# Designing a nanobody against a DUF4258 domain

The target is a DUF4258 domain-containing protein, of which this sequence may represent a single domain.

Target: MDSPSNRSRTLSEVIPDFGFHKITIRRHAFEQMYIRRISEDDIEEIILTGKVIEQYPDDYPLPSYLICGFARARMLHVVAAFNCDAGDIIVITAYEPDDDHFVSGKTRREL

Starting nanobody: QVQLQESGGGLVQPGGSLRLSCAASGTIVSEHRMGWYRQAPGKERELVASITSHNIAIYAESVEGRFTISRDNVKNTLYLQMNSLKPEDTAMYYCRDEDEGSWGQGTQVTVSS

Backbone model:
Amino acid sequence: MDSPSNRSRTLSEVIPDFGFHKITIRRHAFEQMYIRRISEDDIEEIILTGKVIEQYPDDYPLPSYLICGFARARMLHVVAAFNCDAGDIIVITAYEPDDDHFVSGKTRREL
Amino acid sequence: QVQLQESGGGLVQPGGSLRLSCAASGTIVSEHRMGWYRQAPGKERELVASITSHNIAIYAESVEGRFTISRDNVKNTLYLQMNSLKPEDTAMYYCRDEDEGSWGQGTQVTVSS
């Protein structure tokens, strides 16, 4: 498994010994997914194939990650934490990035 | 023709357990994305748990740690083990073949003291 010099990396490339066997979706995230018409299949696709564009190592109770990718031709952001003890991905929220906050859906704009 | 038949629902006290079964014909449970949904009166049907095409279990946070989705490939049956049941778990529970879009008829779960 070669690591390119590319700065965009999947979640599995960012987290050492990454592996999971379940995904838990927080109630707020389900509500946002309903509003934004994001399915559970979309979430799994982004987690498996998307690129980590921001990391939040100080998030409570677990470090979290902003993942950007495509599902059903839609660019989506998923904010998720990884509980390595449980082998669980915890989905905090999901949305389509907007131009007010991100350039090309990947680079956060300055305030 | 896909046919899904749920069973195992019933009346149970808070803290109790039930195991729901979804017997399938006309489809292969081990080869499809499968899910459990529930609908309480006056509410929209919501996902409870599912198994993805990569055999990953997905849970709503409200049931995580209490419910376990599984399947038996020999019996072509999907299960939902429900532990530590709460009154808010009261609903009609439905099995769904996510790849076919097919639904079962549902089984009622009622959690009441």

The site combines an exposed strand, target K22 to I25, with a helical face carrying the acidic E40, D41, E44 and E45 and the nonpolar F30 and L48. The nanobody meets it largely through CDR2, with help from CDR1 and the framework. Numbering is sequential along each chain and follows no antibody scheme.

Every structure and binding effect here is a computer prediction, with nothing measured. Each candidate mutates the baseline, the best design so far, and is compared with it.

## The strand edge

The first candidate is I56→F/Y59→K. Binder I56 lies against target F20, H21, K22 and I23, while Y59 rests on target K22 and forms backbone hydrogen bonds with I23 and I25. With these mutations, the binder is expected to bind far less tightly. No reliable bound arrangement emerges. Lysine beside target K22 could be repelled, and phenylalanine could be too bulky, but the pair does not separate these effects.

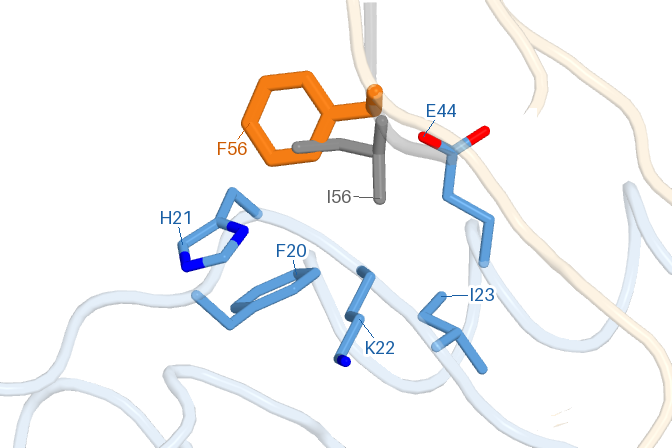
I56→F near target F20, H21, K22, I23 and E44, overlaid on the earlier design's pose, with the old side chain gray, the new one orange and target residues blue. The close-ups each come from a single predicted structure, whose polar contacts are dashed; the text follows the consensus of the predictions, so the two can differ.

I56→M/Y59→R changes the same two strand contacts. The interface after these mutations is plausibly less stable, and its geometry is uncertain. Methionine keeps position 56 nonpolar but is more flexible, while arginine again brings positive charge toward target K22. Either could contribute.

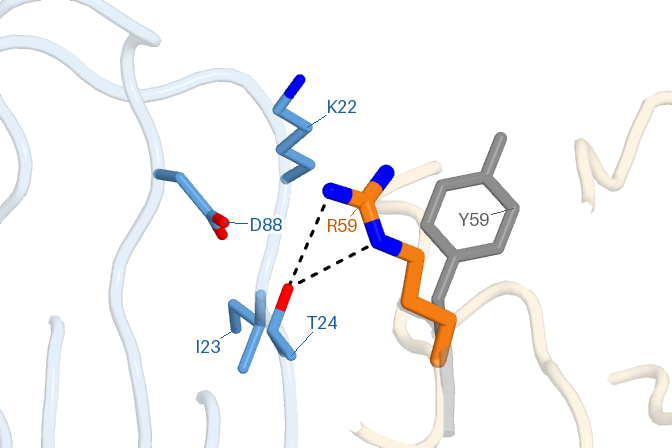
Y59→R beside target K22, I23, T24 and D88.

I58→L alters a binder side chain nestled against target I23, I25 and E40. In terms of predicted binding, it leaves the design on par with the baseline. Leucine keeps those neighbors and reaches target F30, and binder S53 gains hydrogen bonds to target D41. However, binder Y59 loses side-chain contact with target K22, and binder E61 loses a hydrogen bond to target R27. Gains and losses may cancel, and the starting design stays.

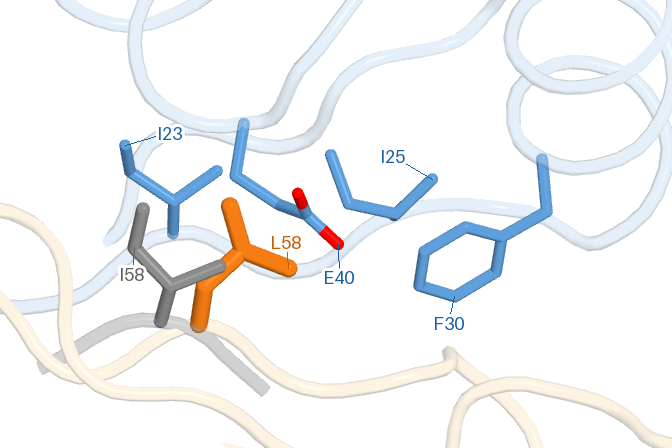
I58→L among target I23, I25, F30 and E40.

Y59→F removes the hydroxyl from the binder ring lying on target K22. The binder is expected to bind about as tightly, so the baseline is unchanged. The ring contact and backbone bonds survive, though binder I56 and E61 lose touch with target H21 and T24, respectively. The hydroxyl appears dispensable.

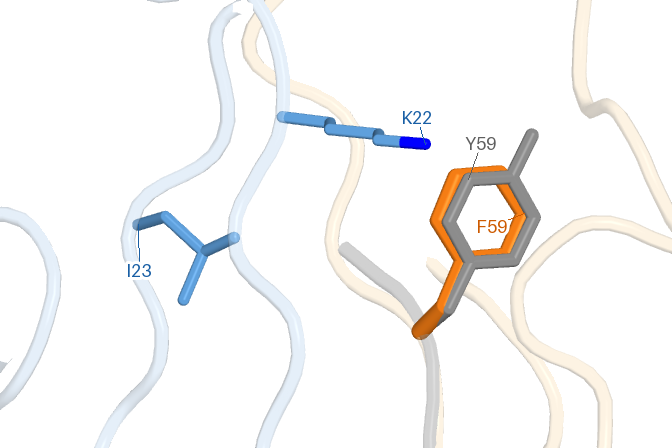
Y59→F with target K22 and I23.

## Between the helical face and the strand

R33→S/T52→L replaces two polar contacts: binder R33 forms a salt bridge with target D41, and T52 hydrogen-bonds to target E44. The resulting interface is plausibly much less stable. The model cannot place this binder with confidence. Serine lacks the charge and leucine the hydroxyl, so two carboxylates probably lose their partners, in unknown shares of the cost.

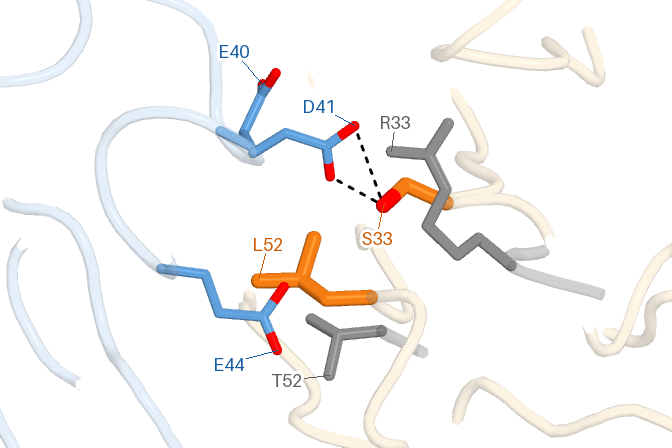
T52→L and R33→S facing target E40, D41 and E44.

I56→F now comes alone, at the binder position covering target F20 through I23. It is predicted to make the design a weaker binder than the baseline. No dependable pose is found, which suggests that a rigid ring fits poorly where isoleucine sits. The larger loss in the first candidate hints that Y59→K adds its own penalty.

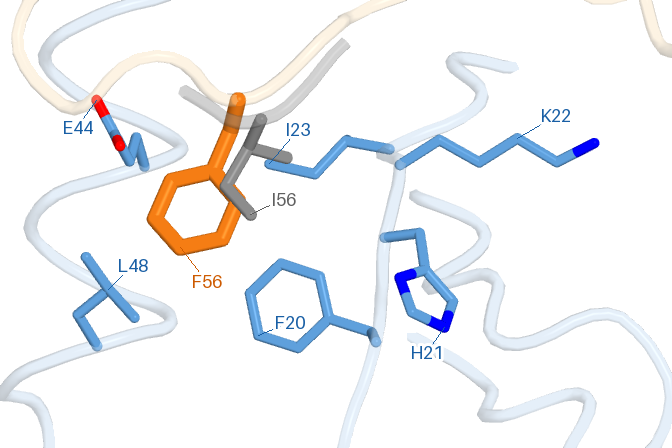
I56→F amid target F20, H21, K22, I23, E44 and L48.

R33→K/Y59→W changes the binder's salt bridge to target D41 and its ring on target K22. The binder is expected to bind less tightly, and its placement is unresolved. Charge and aromatic character are both conserved, so shape may matter: lysine offers fewer hydrogen bonds than arginine, and tryptophan needs more room than tyrosine. Neither mutation is isolated.

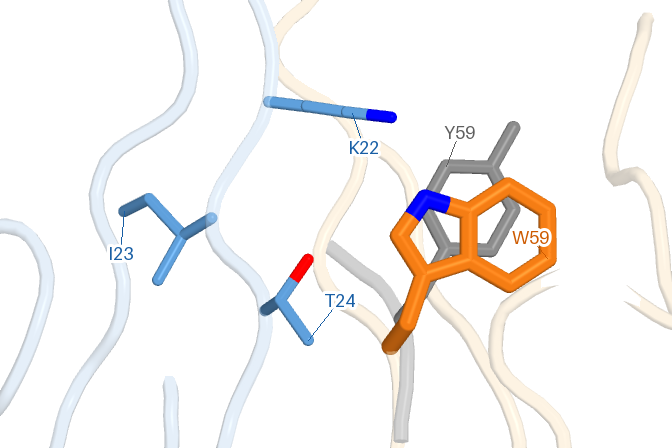
Y59→W next to target K22, I23 and T24.

Next is H54→R/I58→L. Binder H54 hydrogen-bonds to target E44 and touches L48, while I58 sits against target I23, I25 and E40. The interface after these mutations is plausibly more stable, and both enter the baseline. R54 forms salt bridges with target E44 and E45, L58 keeps the old neighbors, and binder S53 again bonds to target D41. Since I58→L alone is neutral, the gain probably comes from arginine, whose long, charged side chain can span two carboxylates.

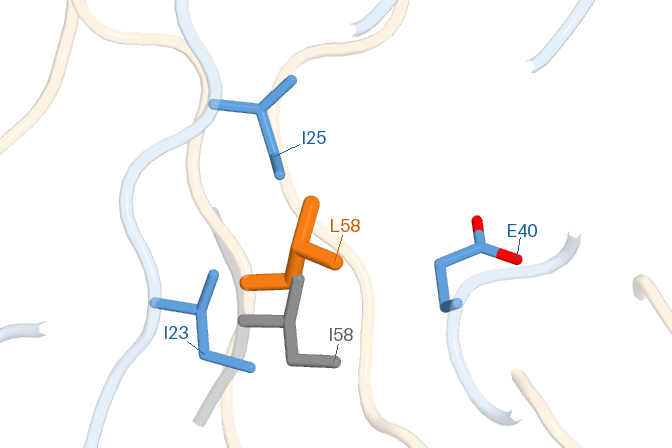
I58→L against target I23, I25 and E40.

## Around target E40 and D41

S53→T/Y59→G alters binder S53, now hydrogen-bonded to target D41, and Y59, which pairs with the target strand. In modelled binding, this makes the design far inferior to the baseline. No convincing complex results. Glycine removes the ring and may loosen the paired backbone, while threonine adds a branch near target D41, so either could be responsible.

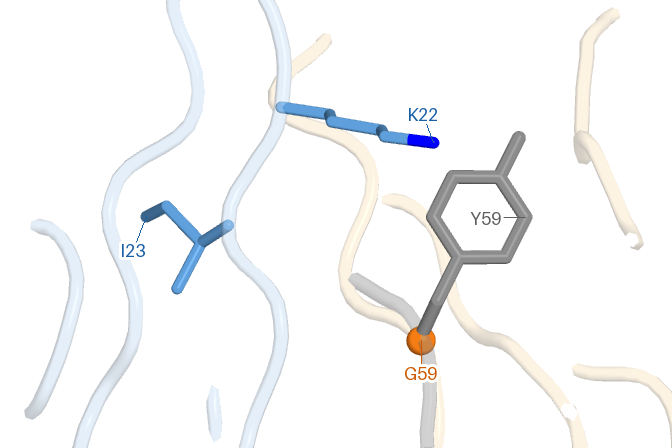
Y59→G opposite target K22 and I23.

S53→I changes only the binder serine that bonds to target D41. The binder is expected to bind much less tightly, with no trustworthy pose. Isoleucine has no hydroxyl and probably crowds the carboxylate with nonpolar bulk.

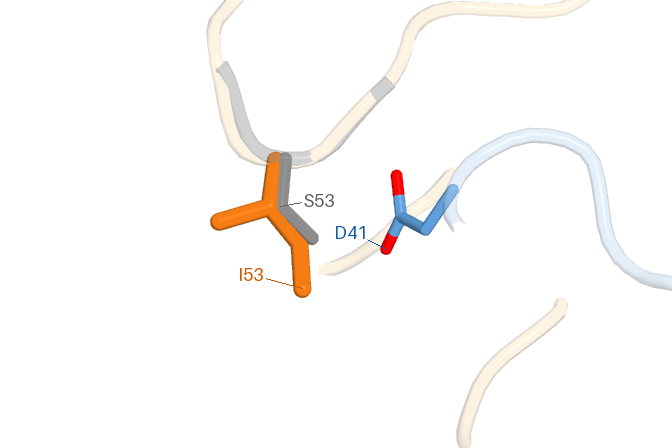
S53→I beside target D41.

R33→Y replaces the binder arginine that, in this baseline, forms a salt bridge with target E40 and leans on D41. The interface is plausibly far less stable. The docking becomes uncertain, perhaps because a neutral ring cannot offset the clustered negative charge.

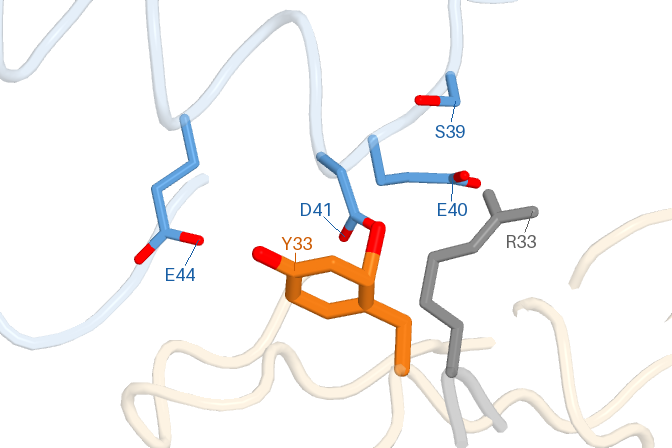
R33→Y near target S39, E40, D41 and E44.

## The paired backbone and the acidic cluster

A57→E/Y59→F changes two binder residues whose backbones bond to the target strand, A57 to I23 and Y59 to both I23 and I25. The pair is predicted to make the binder inferior to the baseline. Yet those bonds persist, F59 still covers target K22, and E57 adds a backbone bond to target H21, so the contacts do not explain the loss. Y59→F is neutral in the starting design, which points tentatively to glutamate, perhaps unwelcome near an acidic surface.

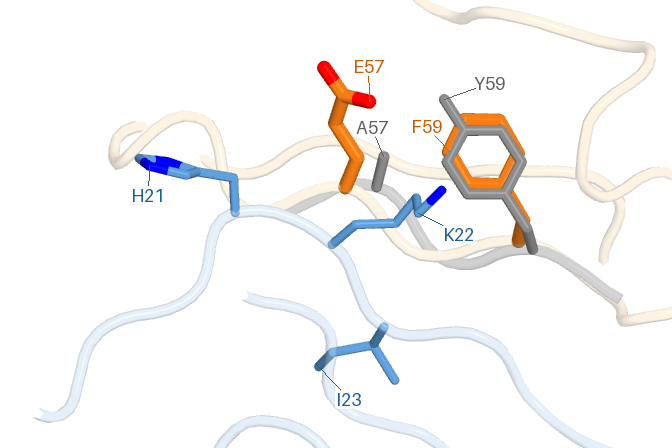
Y59→F and A57→E along target H21, K22 and I23.

R33→G removes the binder side chain that meets target E40 and D41. The binder is expected to bind far less tightly. Glycine makes no lasting contact, binder S53 loses a hydrogen bond to target D41, and binder D99 now lies near that same negative residue. Arginine probably both attracts the target and screens the binder's own acidic CDR3.

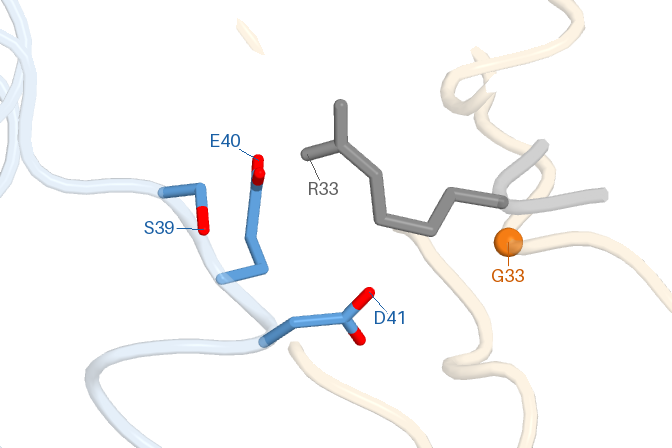
R33→G with target S39, E40 and D41.

R54→H/L58→F affects the binder's salt bridges to target E44 and E45 and its contact with target I23, I25 and E40. The interface is plausibly much less stable, and no binding mode is well defined. Restoring histidine alone would recreate the I58→L candidate, which matches the starting design. So large a drop therefore suggests that phenylalanine also does harm, probably by overfilling the space.

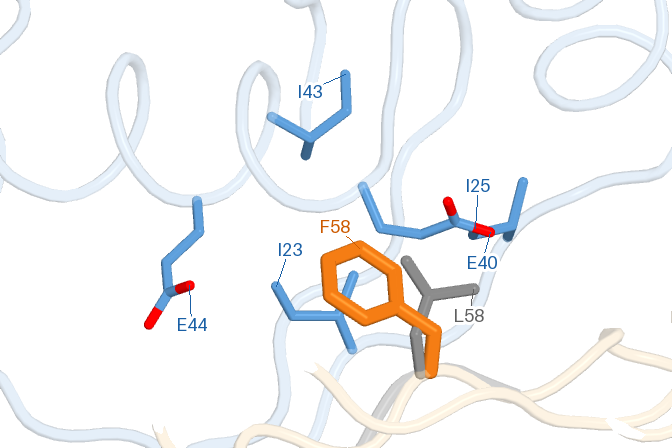
L58→F among target I23, I25, E40, I43 and E44.

## CDR2 along the helix

S50→R replaces a binder serine that touches and hydrogen-bonds to target E40. It leaves the design far inferior to the baseline in computed binding. The complex cannot be modelled reliably. The charge is complementary, but arginine probably lacks room where a serine already reaches the target.

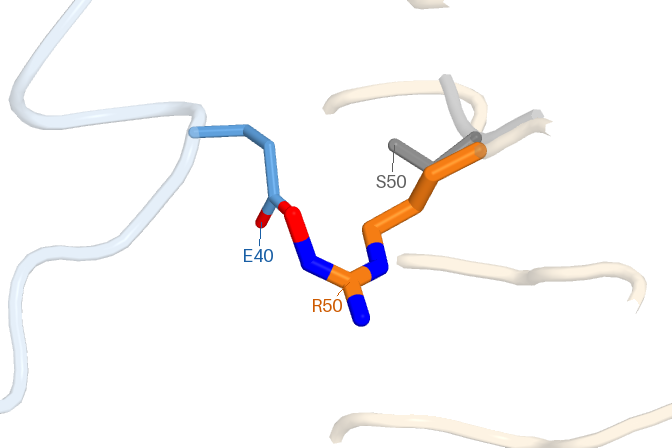
S50→R facing target E40.

T52→S trims a methyl group from a binder residue that presses against target E40 and E44 and hydrogen-bonds to the latter. The binder is expected to bind much more tightly, and this candidate becomes the baseline. Serine keeps the hydrogen bond, binder R33 gains a salt bridge to target E44, and binder I56 gains contact with target L48, although binder S53 loses its bonds to target D41. Removing the methyl may let the arginine settle among the carboxylates.

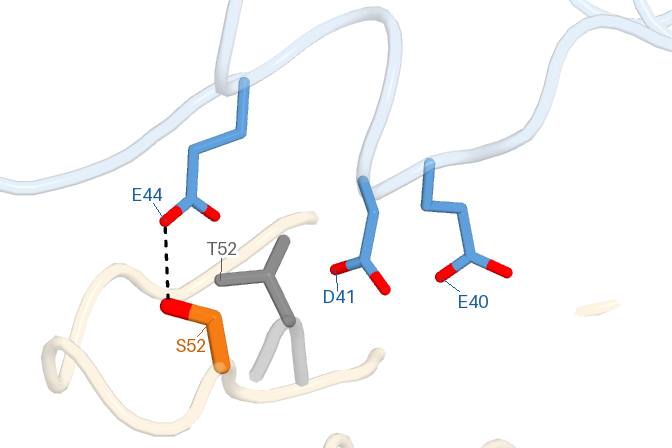
T52→S beside target E40, D41 and E44.

I56→K replaces the binder isoleucine now lying against target F20, I23, E44 and L48. The interface is plausibly far less stable, with no credible pose. Despite the nearby glutamate, this patch is mostly nonpolar, and burying a charge there is probably costly.

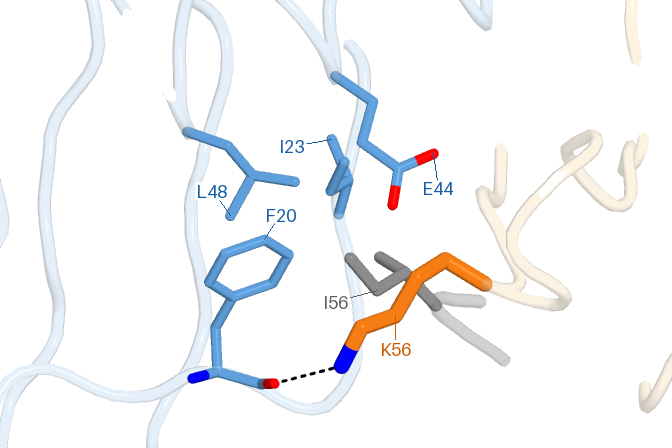
I56→K amid target F20, I23, E44 and L48.

## What the target asks of a binder

The best design carries T52→S/H54→R/I58→L. It is predicted to bind far better than the starting nanobody, through a confidently modelled interface.

Final nanobody: QVQLQESGGGLVQPGGSLRLSCAASGTIVSEHRMGWYRQAPGKERELVASISSRNIALYAESVEGRFTISRDNVKNTLYLQMNSLKPEDTAMYYCRDEDEGSWGQGTQVTVSS

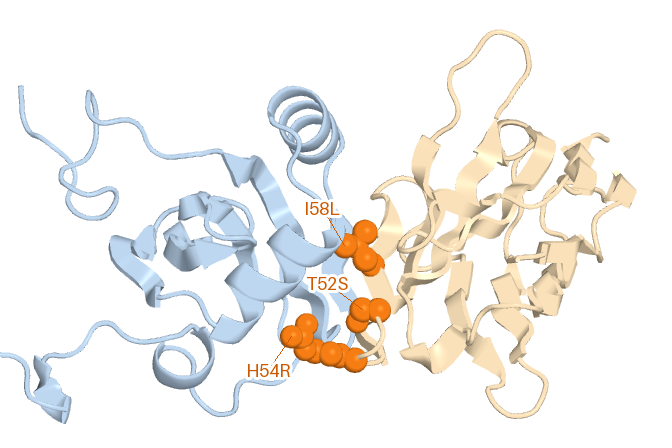
The whole final complex, with the target pale blue, the binder pale orange and side chains that differ from the start as orange spheres.

On the acidic face, the predictions favor arginine at binder 33, bridging target E40, D41 and E44, and at binder 54, bridging target E44 and E45. Between them they favor small hydroxyl side chains, with serines 50 and 52 bonding to target E40 and E44 and serine retained at 53.

Along the strand, binder 57, 59 and 61 supply backbone hydrogen bonds to target I23 and I25. The favored side chains are isoleucine at binder 56, alanine at 57, leucine or isoleucine at 58, and tyrosine or phenylalanine at 59, over target K22. Binder L47, untested here, covers target F30.

The predictions argue against losing R33, adding bulk at 50 or 53, and placing a ring or lysine at 56. More tentatively, they disfavor a ring at 58, glutamate at 57 and positive charge at 59. Positive charge appears useful where it has room to reach the target's carboxylates.